# Editing a minibinder against a bacterial ACT domain

The starting design was a 73-residue minibinder that laid a helix and a strand against its target, an ACT domain-containing protein from a Rhodospirillaceae bacterium. All structures and binding outcomes here were computed, not measured.

Target sequence: MSARTETSQTTEQTDPSAFPEAASHYFQIQTVADPSALSRVMELFAQRSLLPVEVSCKHVCHADGDDLHIHIAINDLCPNIAANLAARMRNIVPVTRVVLEPAEG

Starting binder: DDSLKEAIAEALLLLFEGAFRYGEEVIRAVRELFGSGEREIEADDGSVYIIKLSFDADARTATFSIRKKRPPN

This is the structural model for those sequences.
């Protein structure tokens, strides 16, 4: 007579594993050599009270101008937050390139 | 290359001011870490952090690392 009908439509967004566990991340950031560039990048971490485990900054000199190469390693960070940080870094004027990778431990 | 050292020190100060509000102790520790060395800094919440700062003038590279010290028990 009547077909079986699924009335339970509540597909919660996902199971509990939809929020990936915190992991280690590595940011590779290239900027124009501006004394404030590193500070602007670090402010994004400070605003969230995040503490990177390692930050290195290399001043690279070219005939065309100077760059900063900034590498940041951070542990225990949700991938969604890491991606948000990378996107915000790309909006910083001196920043020219951001690559976000999983860090190997 | 003194400007690179200043940029790193300023970045460290911003990181600590935003996360921990240490003020003068962080400033002093960063200044003492020019060159190579490790220092311990205690946060207001009692957490202890170890900061290592190094500068390689030939490579034009400044590196700092921060790790939370594991409690003894």
């Amino acid at each position: 007579m009547s077909a079986r009908t699924e009335t339970s439509q509540t597909t919660e967004q996902t199971d509990p594993s939809a929020f990936p566990e915190a992991a280690s991340h590595y940011f590779q950031i290239q900027t124009v050599a501006d004394p404030s560039a590193l500070s602007r990048v670090m402010e994004l971490f400070a605003q969230r009270s995040l503490l990177p485990v390692e930050v290195s900054c290399k001043h690279v000199c070219h005939a065309d101008g100077d760059d900063l190469h900034i590498h940041i390693a951070i542990n225990d960070l949700c991938p969604n937050i890491a991606a948000n940080l990378a996107a915000r870094m790309r909006n910083i004027v001196p920043v020219t390139r951001v690559v976000l990778e999983p860090a190997e431990g | 290359d003194d400007s690179l050292k200043e940029a790193i020190a300023e970045a460290l100060l911003l990181l600590f001011e935003g996360a921990f509000r240490y003020g003068e102790e962080v400033i002093r520790a960063v200044r003492e870490l020019f060159g190579s060395g490790e220092r311990e800094i205690e946060a207001d919440d009692g957490s202890v952090y170890i900061i290592k700062l190094s500068f390689d003038a030939d490579a034009r590279t400044a590196t700092f690392s921060i790790r939370k010290k594991r409690p003894p028990n």

The binder's third strand paired with the target's sheet, making backbone hydrogen bonds from Arg60, Ala62 and Phe64 to target His59, Cys57 and Val55, respectively. Alongside it, the binder's first helix covered a largely hydrophobic patch that included target Pro35, Leu38, Met42 and Leu51.

Each variant was built on the best design so far and compared with it. Edited residues always belong to the binder, and the partners they touch belong to the target.

## 1. Ala7→Met

Ala7, in the first helix, rested against target Pro35. Methionine here was predicted to stabilize the complex greatly, and it was carried forward. Met7 still touched Pro35 and also reached target Leu68. The long, flexible side chain probably covered hydrophobic surface beyond alanine's reach, outweighing a lost contact between binder Thr61 and target Lys58.

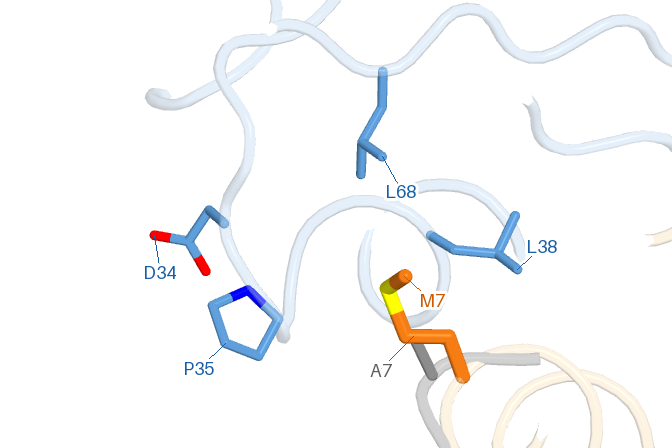
Ala7→Met near target Pro35 and Leu68, with the old side chain gray, the new one orange and target residues blue. Here and below, any dashes link polar atoms that lie close in one sampled model; some don't hold up in repeat predictions, and the text doesn't count them.

## 2. Gly18→Val

Gly18, late in the first helix, made a backbone hydrogen bond to target Ser49. The valine variant was a much poorer predicted binder and was dropped. Val18 touched Ala46, but the hydrogen bond disappeared, as did binder Leu14's contact with target Ser39. A branched side chain may have prevented the close approach that glycine allowed.

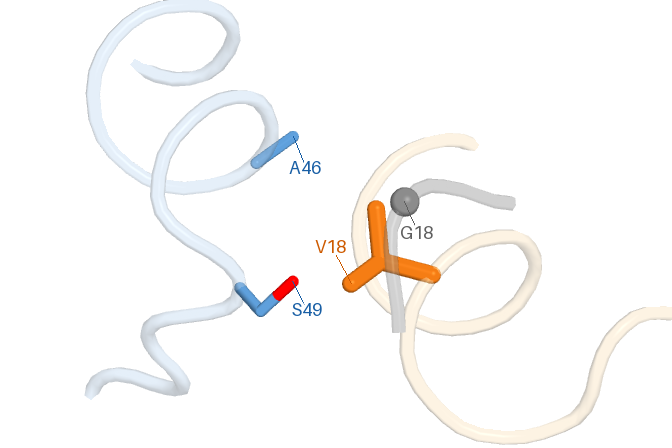
Gly18→Val beside target Ala46 and Ser49.

## 3. Leu15→Asn/Ala19→Gly

Further edits in this helix replaced Leu15, which lay against target Met42 and Pro52, and Ala19, which grazed Ser49 and Leu51. The pair was predicted to be very harmful and was discarded. No reliable bound arrangement emerged. Asparagine may have suited the greasy patch poorly, or glycine may have loosened the helix.

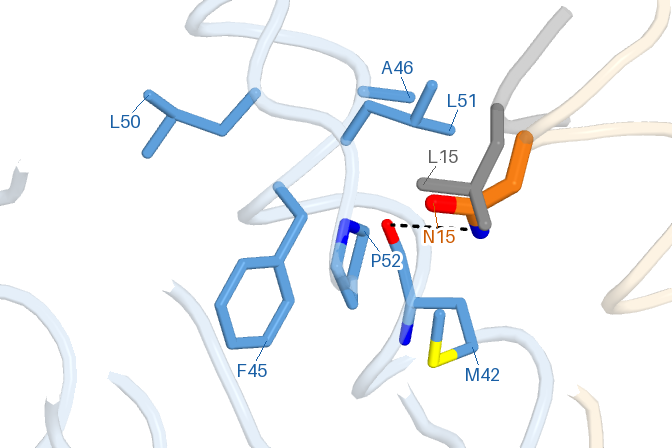
Leu15→Asn among target Met42, Leu51 and Pro52.

## 4. Phe64→Tyr/Ser65→Asp

In the pairing strand, Phe64 both hydrogen-bonded to and leaned on target Val55, while Ser65 touched Glu54. These edits were predicted to destabilize the complex severely and were not kept. Tyr64 preserved the Val55 contacts, but Asp65 only brushed Val53 and Glu54, and binder Thr63 lost touch with Glu54. Repulsion between Asp65 and Glu54 is a plausible cause, as is a hydroxyl in nonpolar surroundings.

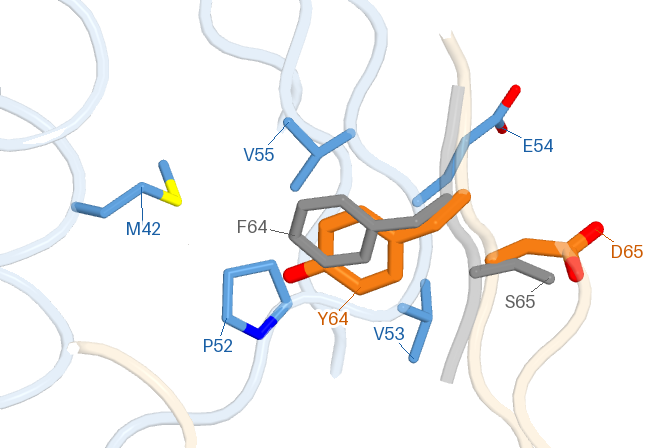
Phe64→Tyr/Ser65→Asp opposite target Val53, Glu54 and Val55.

## 5. Leu14→Ile/Ala43→Arg

Leu14, in the first helix, touched target Ser39, whereas Ala43, in the first strand, had no lasting partner. This variant was a better predicted binder and became the best design so far. Ile14 contacted Met42 and Glu43 as well as Ser39, and Arg43 just reached Leu51. Binder Thr61 regained target Lys58, while binder Phe20 left Leu51. Isoleucine's branching may have fitted the target helix better, although neither edit was tested alone.

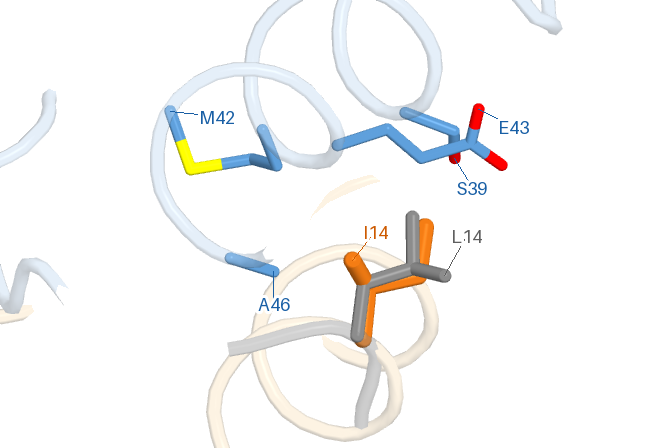
Leu14→Ile against target Ser39, Met42 and Glu43.

## 6. Phe16→Leu/Glu24→Ala/Tyr49→Lys/Arg60→Gln

Phe16 in the first helix and Tyr49 in the second strand both touched target Leu51. Glu24, in the second helix, had no steady partner, and Arg60 packed against His59, with a hydrogen bond in addition to their backbone pairing. The combination was predicted to be harmful and was set aside. Neither Leu16 nor Lys49 held Leu51, and Gln60 lacked the extra hydrogen bond. Those losses apparently outweighed small gains elsewhere, including binder Phe20's return to Leu51.

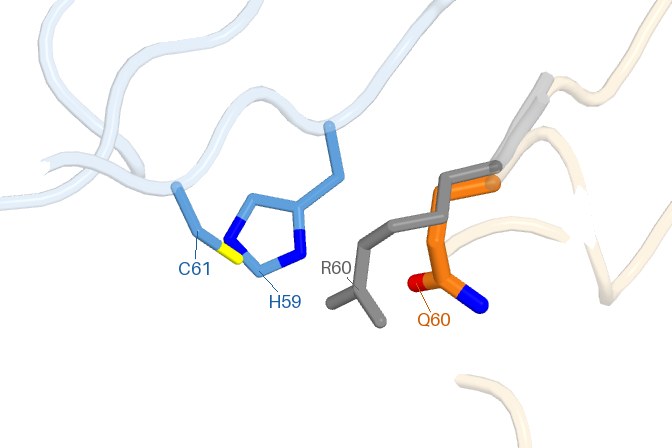
Arg60→Gln beside target His59 and Cys61.

## 7. Leu15→Trp/Phe64→Tyr

Leu15 sat among target Met42, Leu51 and Pro52, and Phe64 lay against Val55. Enlarging both gave a far poorer predicted binder, which was dropped. The new residues kept the same partners, but binder Ile14 lost target Met42. The added bulk may have nudged the helix out of place, though either edit could have been responsible.

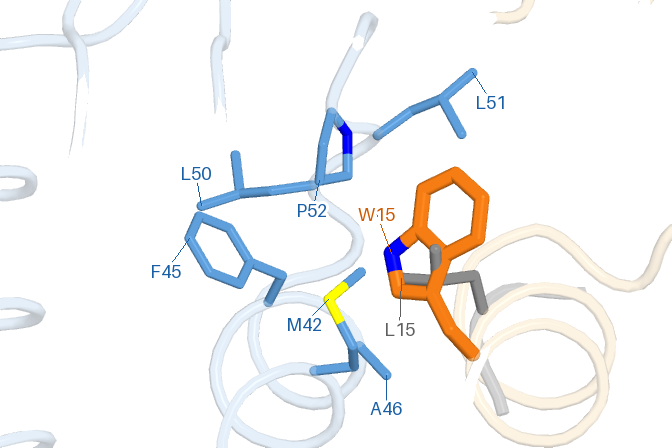
Leu15→Trp among target Met42, Leu51 and Pro52.

## 8. Ala59→Glu

Ala59, in the loop before the pairing strand, made only glancing contact with target Lys58. Glutamate was predicted to destabilize the complex strongly, so alanine stayed. Yet Glu59 formed a salt bridge with Lys58, and binder Ile8 and Phe20 gained contacts with target Leu38 and Leu51. The contacts did not explain this result.

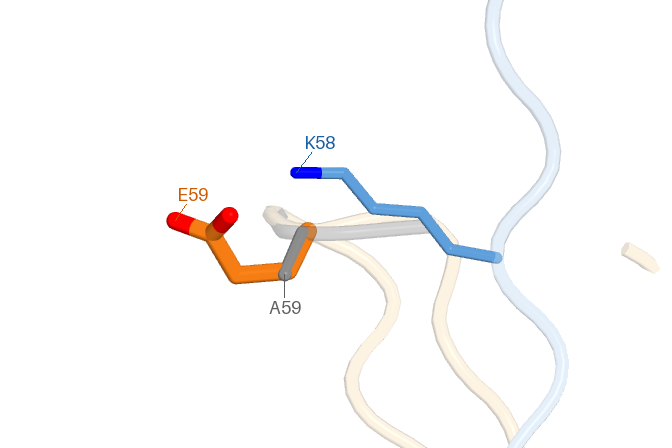
Ala59→Glu next to target Lys58.

## 9. Glu10→Ser/Phe16→Ile

Within the first helix, Glu10 skimmed target Ser39 and Phe16 rested on Leu51. Together the edits were predicted to be harmful, and they were left behind. Ser10 remained marginal, while Ile16 no longer held Leu51. Despite new contacts from binder Leu15 and Ala19, this second setback with a smaller residue at 16 suggested that the ring's reach was useful.

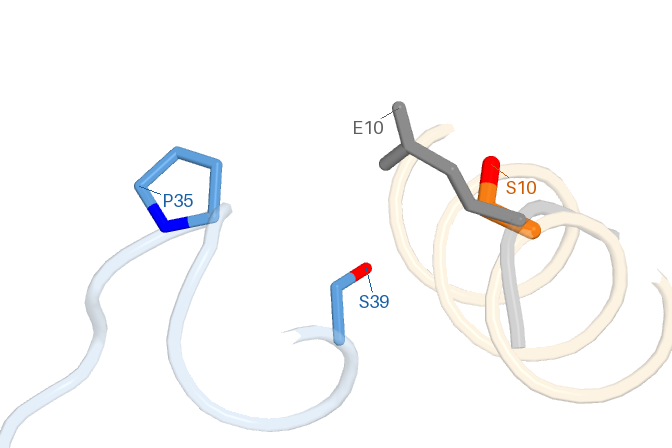
Glu10→Ser near target Pro35 and Ser39.

## 10. Arg60→Tyr/Thr61→Gln/Ala62→Gln/Thr63→Leu

Along the pairing strand, Arg60 and Ala62 bonded to the backbone of target His59 and Cys57, Thr61 touched Lys58, and Thr63 touched Glu54 and Ser56. Replacing all four produced a much poorer predicted binder, which was discarded. The model found no dependable placement for it. Removing two strand-favoring threonines and enlarging position 62 may have upset the pairing.

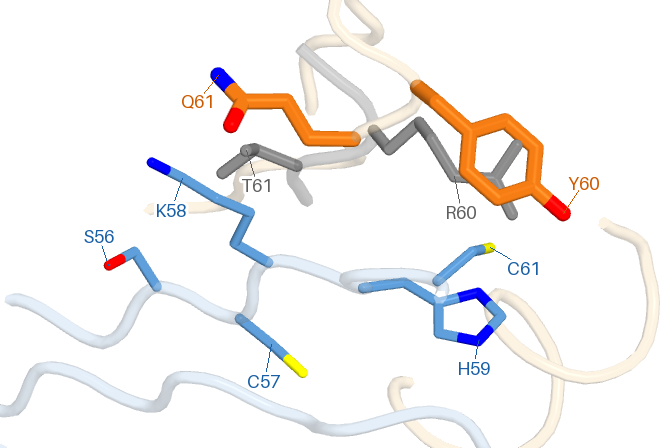
Arg60→Tyr/Thr61→Gln opposite target Lys58, His59 and Cys61.

## 11. Met7→Phe/Glu10→Arg/Tyr49→Phe/Arg60→Gln

Met7 touched target Pro35 and Leu68, Glu10 grazed Ser39, Tyr49 leaned on Leu51, and Arg60 engaged His59. This set was predicted to be very harmful and was not kept. Phe7 added Asp34 to its partners, Arg10 stayed peripheral and Phe49 retained Leu51, but Gln60 kept only the backbone bond. A rigid ring may have fitted less well than methionine, or the weaker hold on His59 may have mattered.

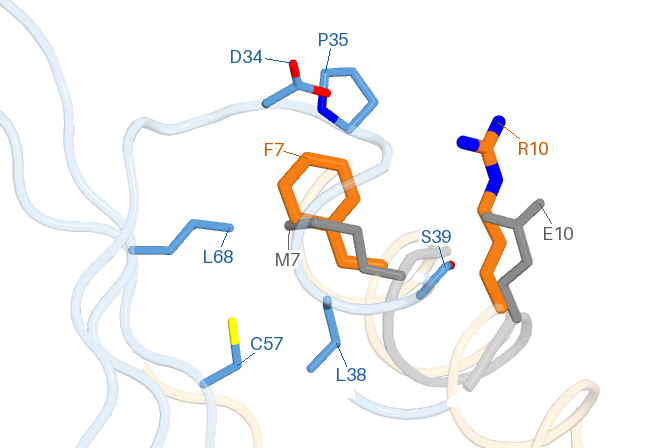
Met7→Phe/Glu10→Arg near target Asp34, Pro35, Ser39 and Leu68.

## 12. Glu10→Lys/Arg60→Gln/Ala62→Ile/Phe64→Tyr

Glu10 lay at the margin near target Ser39, while Arg60, Ala62 and Phe64 paired with His59, Cys57 and Val55. The variant was predicted to destabilize the complex markedly and was dropped. The backbone pairing survived, but the extra bond to His59 went, and binder Ile14 again lost target Met42. Larger residues at 62 and 64 may have crowded the helix. Tyr64 had now appeared in three large setbacks, always with other edits.

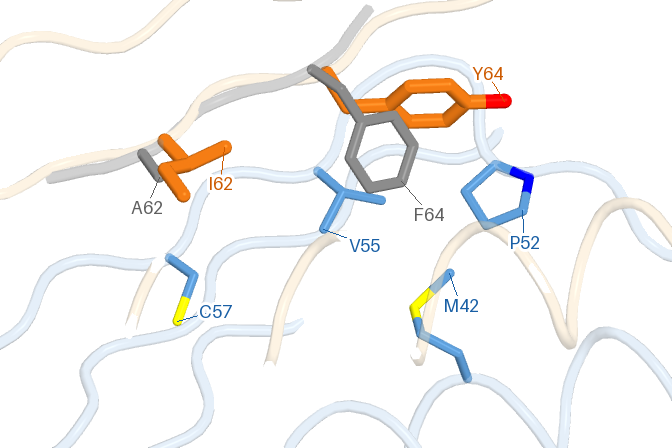
Phe64→Tyr/Ala62→Ile near target Met42, Val55 and Cys57.

## 13. Leu15→Val/Arg39→Ala

Leu15 contacted target Met42, Leu51 and Pro52, while Arg39, in the first strand, had no steady partner. The pair was predicted to be helpful and was carried forward. Val15 touched only Met42, and Ala39 stayed clear of the target. However, binder Ile8 gained target Leu38, binder Glu10 settled onto Ser39, and binder Gly18 bonded to Ser49. A smaller hydrophobic residue may have let the helix seat better, though Ala39 could also have contributed.

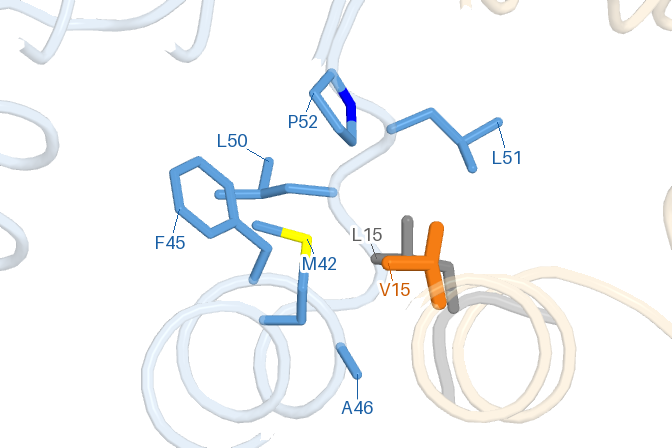
Leu15→Val among target Met42, Leu51 and Pro52.

## 14. Ala62→Leu/Ile66→Leu

In the pairing strand, Ala62 bonded to target Cys57, and Ile66 bonded to Val53 while touching Leu51. With two leucines the design was a far poorer predicted binder, so neither was kept. Their contacts were unchanged, but binder Arg43 lost a hydrogen bond it had acquired to the backbone of target Ser49. Crowding at 62, or losing isoleucine's strand-friendly shape at 66, may have shifted the fit.

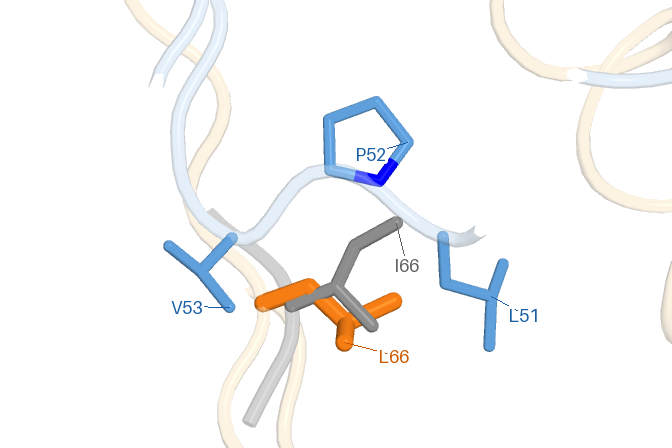
Ile66→Leu beside target Leu51, Pro52 and Val53.

## 15. Leu4→Glu

Leu4, near the start of the first helix, rested on target Cys57. Glutamate was predicted to destabilize the complex, and leucine stayed. Glu4 hydrogen-bonded to His59 instead. Binder Met7 gained target Leu38, but binder Ile8, Ala11 and Arg43 lost their respective contacts with Leu38, Met42 and Ser49. The polar bond seemingly could not replace a hydrophobic anchor.

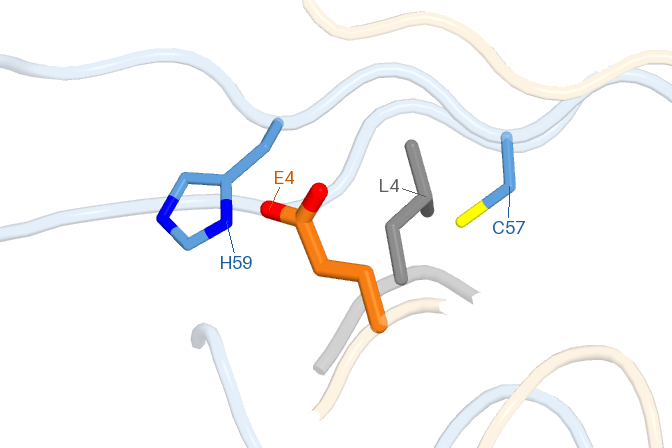
Leu4→Glu near target Cys57 and His59.

## 16. Gly23→Pro/Gly35→Leu/Ala59→Glu/Lys68→Glu

Gly23 and Gly35 in the second helix and Lys68 in the third strand had no lasting target contacts, and Ala59 brushed target Lys58. These edits were predicted to stabilize the complex and were kept. Only Glu59 engaged the target, again through a salt bridge with Lys58. Since that edit alone had fared badly in an earlier background, the bridge could not simply take the credit. Replacing the glycines may have stiffened the binder, but the contacts left the gain unexplained.

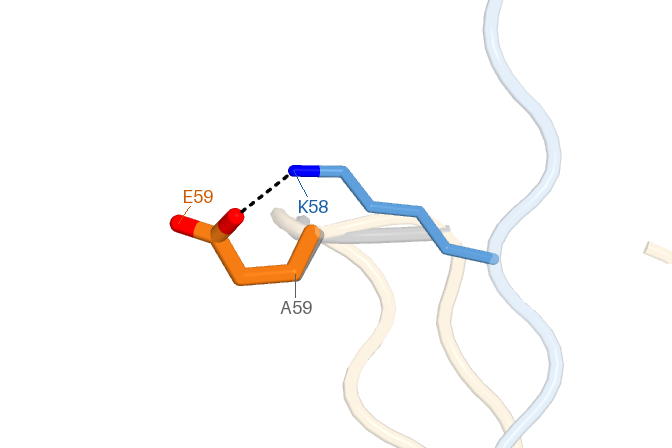
Ala59→Glu alongside target Lys58.

## What the predictions favor

The best design overall was variant 16, which combined the edits of variants 1, 5, 13 and 16. It was a far better predicted binder than the start, with a confidently modelled interface.

Final binder: DDSLKEMIAEALLIVFEGAFRYPEEVIRAVRELFLSGEAEIERDDGSVYIIKLSFDADERTATFSIREKRPPN

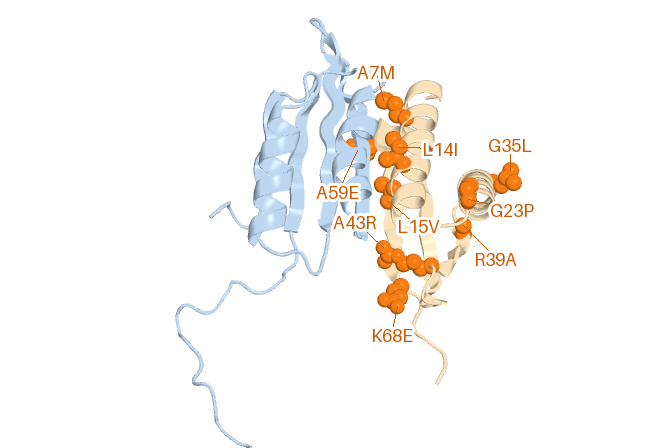
The final complex, with the target pale blue, the binder pale orange and side chains that differ from the start as orange spheres.

The predictions favored a closely seated hydrophobic helix. On the binder, that meant leucine at 4 against target Cys57 and methionine at 7 reaching target Pro35 and Leu68, the only gain traced to a single edit. Binder Ile8, Ala11, Ile14 and Val15 covered target Leu38 and Met42, while glycine at 18 allowed a backbone bond to target Ser49. Variants that kept aromatic residues at binder positions 16 and 49, near target Leu51, also tended to fare better.

The binder's strand did best with its backbone pairing to target Val53, Val55, Cys57 and His59 intact, and with Arg60, Thr61, Ala62, Thr63, Phe64 and Ile66 unchanged. The predictions argued against glutamate at binder position 4 and valine at 18. Less certainly, because these edits came in groups, they disfavored asparagine or tryptophan at 15, glutamine at 60, bulk at 62 and tyrosine at 64. A new salt bridge or hydrogen bond was not enough by itself to improve predicted binding.